# Reading a minibinder's interface with D-inositol-3-phosphate glycosyltransferase

The target is D-inositol-3-phosphate glycosyltransferase, a sugar-transferring enzyme. The site is a largely nonpolar surface formed mainly by helices and neighbouring loops, and a 63-residue minibinder lays two helices against it. All structures and binding effects described here are computed predictions, not laboratory measurements.

Target sequence: MTASVTIFHNVVWSRHKGVVFSALHNISASGAIRYSMVQIADTEHDRVGFSDVDYSYHRYPMQKLFDGCYEDVPTMKMIARLTWEVLRTKSDLIVLPGYHRPEYWAMLAACIVTGKRRAVFCDSTARDRPKKLLTSIPKRVFFSLCDGYFGFGERSREYLESLGAKRDKIFVPCQAAAMPGSFSPERALVERVAARAGNPPVFLYVGRLSEEKGIGTLIEAFAGLRRRIPAAKLRIVGTGPMADALHAKVADLELGDAVTFAGSLQDEPLTREYYGATCMVLPSYSEPWGLVVNEALAHGCPAVVSESCGCVPELVIDGVSGYAFTAGDVAGLQRTMLKAMEAFADAGGTAHRCMDVIRRFDPPSAAANIARGCALMLSD

Starting binder: SLTERQQEQLRQIIAALMESGSIELMMAFIAFLEGFYDLFDDSLKASFEELREDYEEAKRNAQ

Each round makes substitutions in the binder, starting from the best design so far, and is judged against that design.

## The opening loop and the second helix

Round 1 tries L2R. Binder Leu2, in the opening loop, rests against target Val113. Could arginine cost the binder some of its grip?

Result: Yes, the predicted grip loosens sharply. Arg2 only grazes target Gly115, so the likely cause is the loss of a nonpolar contact.

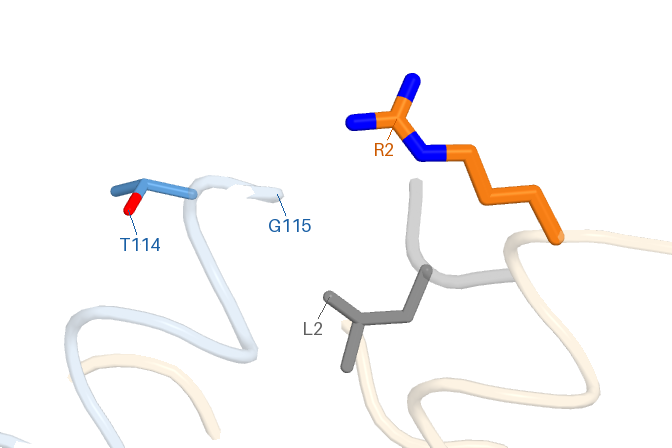
L2R near target Thr114 and Gly115, with the old binder overlaid on the new pose (old side chain gray, new one orange, target residues blue). The close-ups each come from a single predicted structure, whose polar contacts are dashed; only those that persist from model to model count as bonds in the text.

Round 2 tries F29W. Binder Phe29, in the second helix, touches target Trp105 and Ala109. Is binding lost with tryptophan?

Result: Yes, predicted binding declines steeply. Trp29 keeps both partners, but binder Leu10 loses target Ala109 and Val113, and binder Ala31 loses Met76. The larger ring may wedge the surfaces apart.

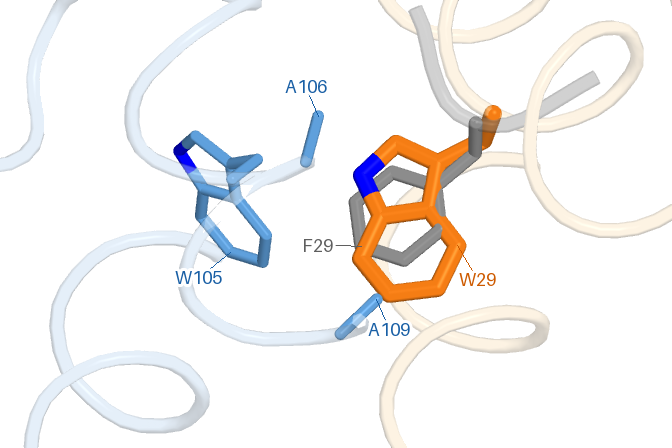
F29W beside target Trp105, Ala106 and Ala109.

Round 3 tries G35Q. Binder Gly35, also in the second helix, has no lasting contact with the target. With glutamine there, which way would binding move?

Result: Upward, the prediction says, and G35Q is carried forward. Gln35 has no lasting contact either, while binder Leu33 gains target Ala109 and binder Leu10 loses Val113. The contacts offer no clear explanation, but replacing flexible glycine may steady the helix.

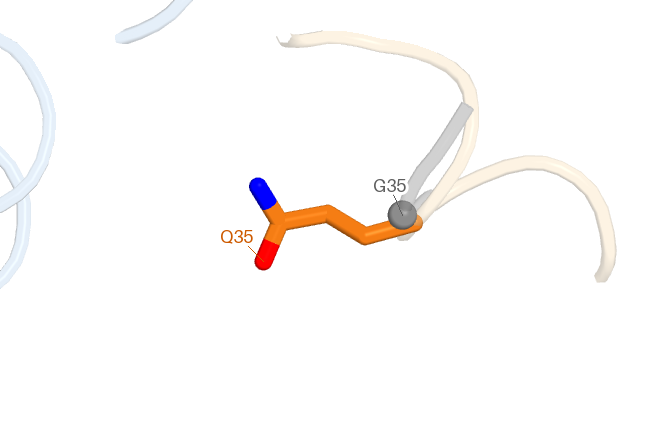
G35Q, with no target residue near enough to be drawn.

Round 4 tries F32K. Binder Phe32 now reaches from the second helix to target Thr83, Leu87, Ala109 and Ala110. Is the lysine variant predicted to bind more strongly?

Result: No, it appears to bind far more weakly. Lys32 shifts to target Ile79, Ala80 and Thr83, and contacts rearrange elsewhere. Placing a charge in this mostly nonpolar patch is probably costly.

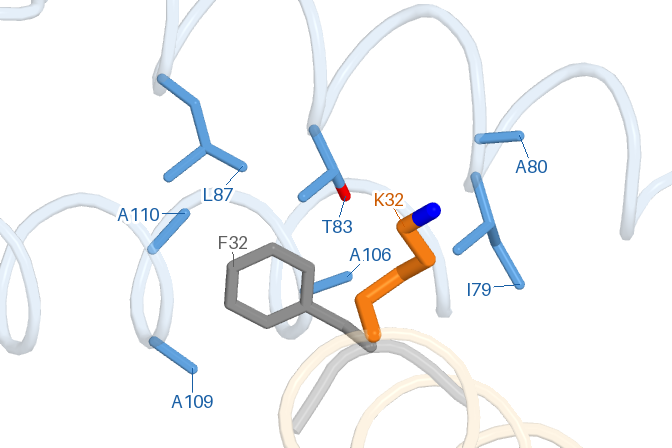
F32K among target Ile79, Ala80, Thr83, Leu87, Ala109 and Ala110.

Round 5 tries F32V, removing the same ring from the same patch. Could valine cost the binder some grip?

Result: No, the modelled grip stays about as before, and Phe32 remains in place. Val32 keeps target Thr83, Ala109 and Ala110 and trades Leu87 for Ala106, suggesting that the ring is dispensable.

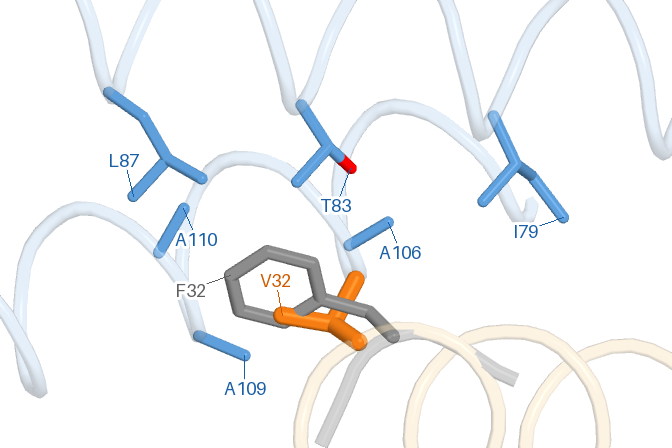
F32V among target Thr83, Leu87, Ala106, Ala109 and Ala110.

## Where both helices meet the target

Round 6 tries A16D. Binder Ala16, in the first helix, sits against target Val141. Is binding lost with aspartate?

Result: Yes, computed binding falls a long way. Asp16 still touches Val141, but binder Ile13 loses target Trp105 and Leu108, and binder Leu17 also loses Trp105. A carboxylate facing a nonpolar surface may push this helix out of position.

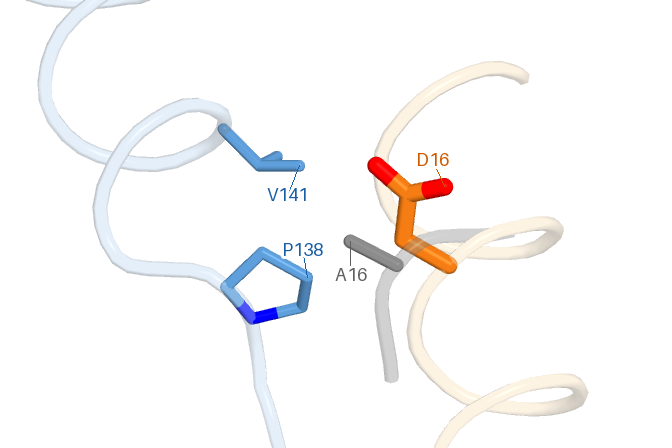
A16D beside target Pro138 and Val141.

Round 7 tries L10R/I13Y/L25V. In the binder's first helix, Leu10 touches target Ala109 and Ile112, and Ile13 touches target Trp105, Leu108 and Leu145. In its second, Leu25 meets target Pro102 and Trp105. Which way would binding move with all three replaced?

Result: Far downward, by prediction. The binder can no longer be placed reliably, so its new contacts are unknown. Buried charge or added bulk could be responsible, but no single substitution can be blamed.

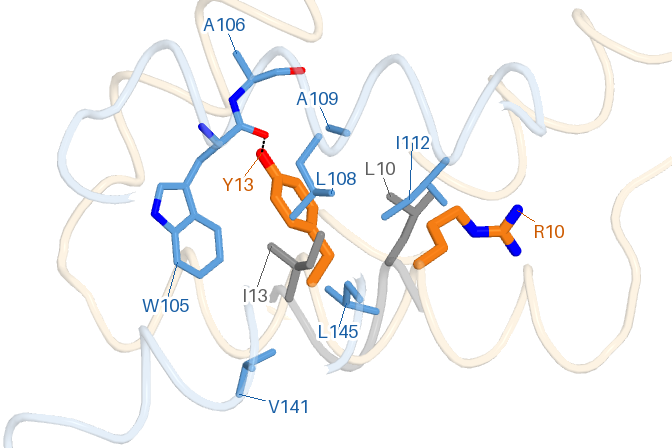
L10R and I13Y with target Trp105, Leu108, Ala109, Ile112 and Leu145.

Round 8 tries E24W/L25V/F32S, all in the second helix. Binder Glu24 touches target Pro102, binder Leu25 touches Pro102 and Trp105, and binder Phe32 covers the patch around Thr83. Is this variant predicted to bind more strongly?

Result: Yes, it appears to, and all three substitutions are kept. Trp24 spans target Thr75 and Pro102, Val25 meets Trp105, and Ser32 meets Thr83 and Ala106. Binder Leu33 also gains target Val113. The broad tryptophan ring may add useful packing, though the credit belongs to the set.

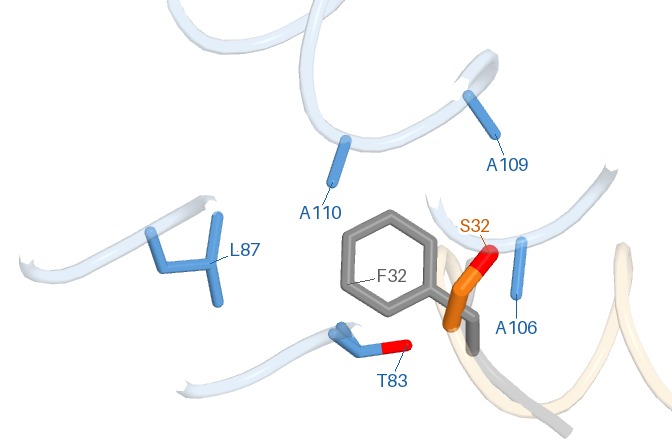
F32S among target Thr83, Leu87, Ala106, Ala109 and Ala110.

## Along the target helix from Trp105 to Val113

Round 9 tries L2A. Binder Leu2 still lies against target Val113. Could alanine loosen the binder's hold?

Result: Yes, the predicted hold is much weaker. Ala2 makes no lasting contact, while binder Ser32 gives up target Thr83 and forms a hydrogen bond to the Ala106 backbone. Together with L2R, this suggests that position 2 needs nonpolar reach.

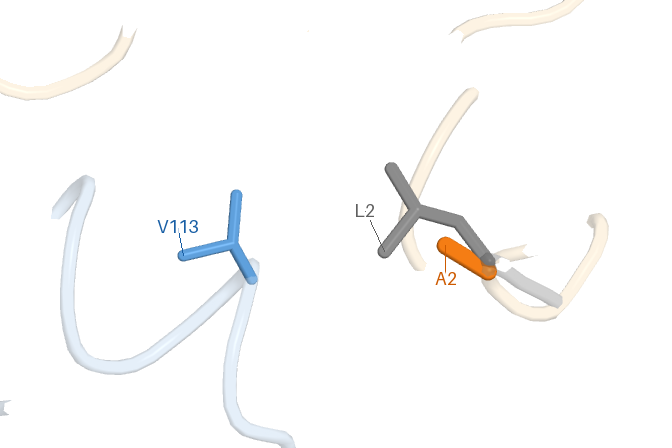
L2A beside target Val113.

Round 10 tries L33D. Binder Leu33, in the second helix, bridges target Ala109 and Val113. Is binding lost with aspartate here?

Result: Yes, predicted binding drops heavily, and no dependable bound arrangement emerges. Aspartate would probably have to shed water against side chains that cannot compensate for its charge.

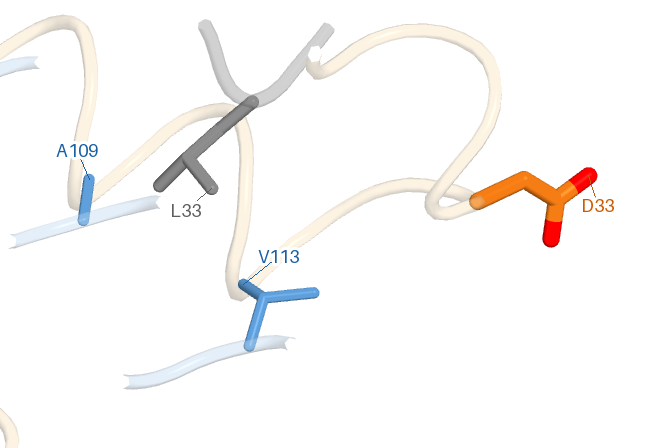
L33D overlaid on the earlier design's pose, beside target Ala109 and Val113.

Round 11 tries F29I. In the best design so far, binder Phe29 touches target Ala109. Which way would isoleucine move binding?

Result: Upward in the prediction, so F29I is carried forward. Ile29 meets target Trp105 instead, and binder Leu33 loses Val113. Given the earlier result with tryptophan, a more compact nonpolar side chain seems to fit better.

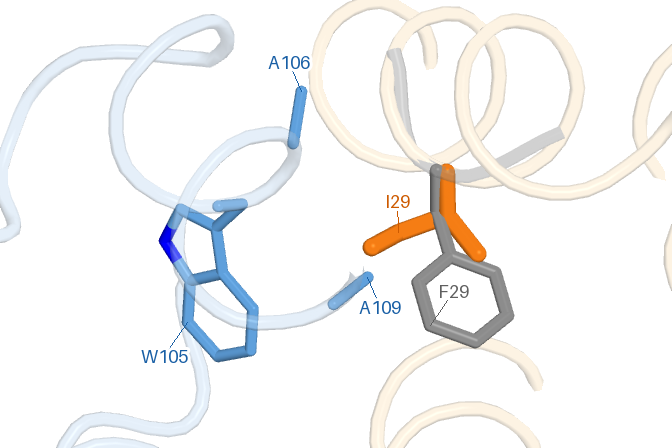
F29I beside target Trp105, Ala106 and Ala109.

Round 12 tries Q6W. Binder Gln6, in the first helix, leans on target Ile112 and hydrogen bonds to the backbone of Ile112 and Val113. Is the tryptophan variant predicted to bind more strongly?

Result: No, it appears weaker. Trp6 touches target Ile112 and Gly115, but that packing probably cannot repay the lost hydrogen bonds.

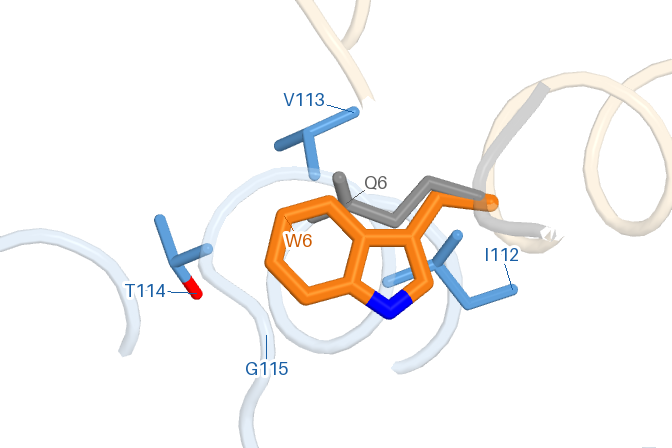
Q6W beside target Ile112, Val113, Thr114 and Gly115.

Round 13 tries L10M. Binder Leu10 now nestles among target Ala109, Ile112 and Val113. Could methionine cost some grip?

Result: Yes, the computed grip loosens. Met10 retains only Val113, suggesting that branched leucine fills this space better than a flexible, unbranched chain.

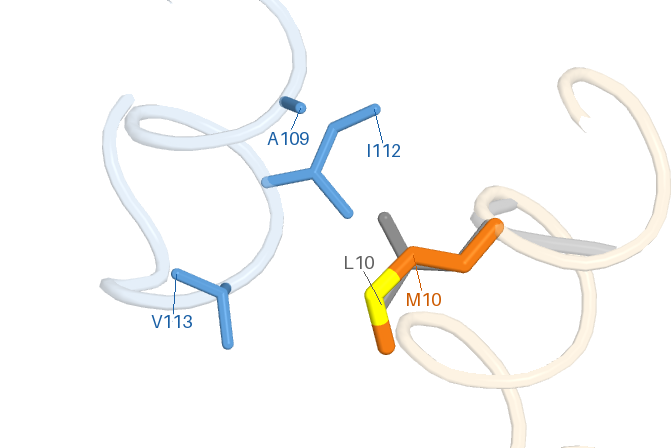
L10M beside target Ala109, Ile112 and Val113.

## The whole interface

The best design overall carries E24W/L25V/F29I/F32S/G35Q. Its interface is modelled with confidence, and it is predicted to bind far better than the starting binder.

Final binder: SLTERQQEQLRQIIAALMESGSIWVMMAIIASLEQFYDLFDDSLKASFEELREDYEEAKRNAQ

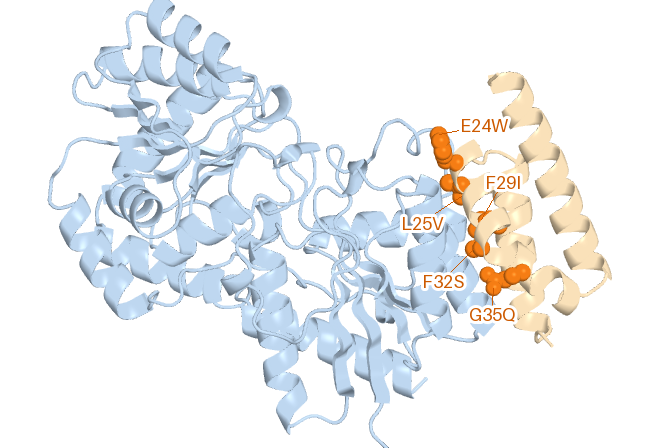
The final complex, with the target pale blue, the binder pale orange and the side chains that differ from the start as orange spheres.

So what does this target want? The predictions favor nonpolar coverage of its helix from Trp105 to Val113, supplied by binder Leu2, Leu10, Ile13, Ile29 and Leu33. They also favor glutamine at binder position 6 for hydrogen bonds to the target backbone, alanine over aspartate at 16, and helix-friendly glutamine over glycine at 35. Position 32 accepts uncharged side chains of several sizes, with serine tested only in the favored combination with Trp24 and Val25.

The predictions disfavor the charged residues tried at binder positions 2, 16, 32 and 33, a shortened side chain at 2, methionine at 10, and tryptophan at 6 or 29. On this surface, they favor a close nonpolar fit over sheer size.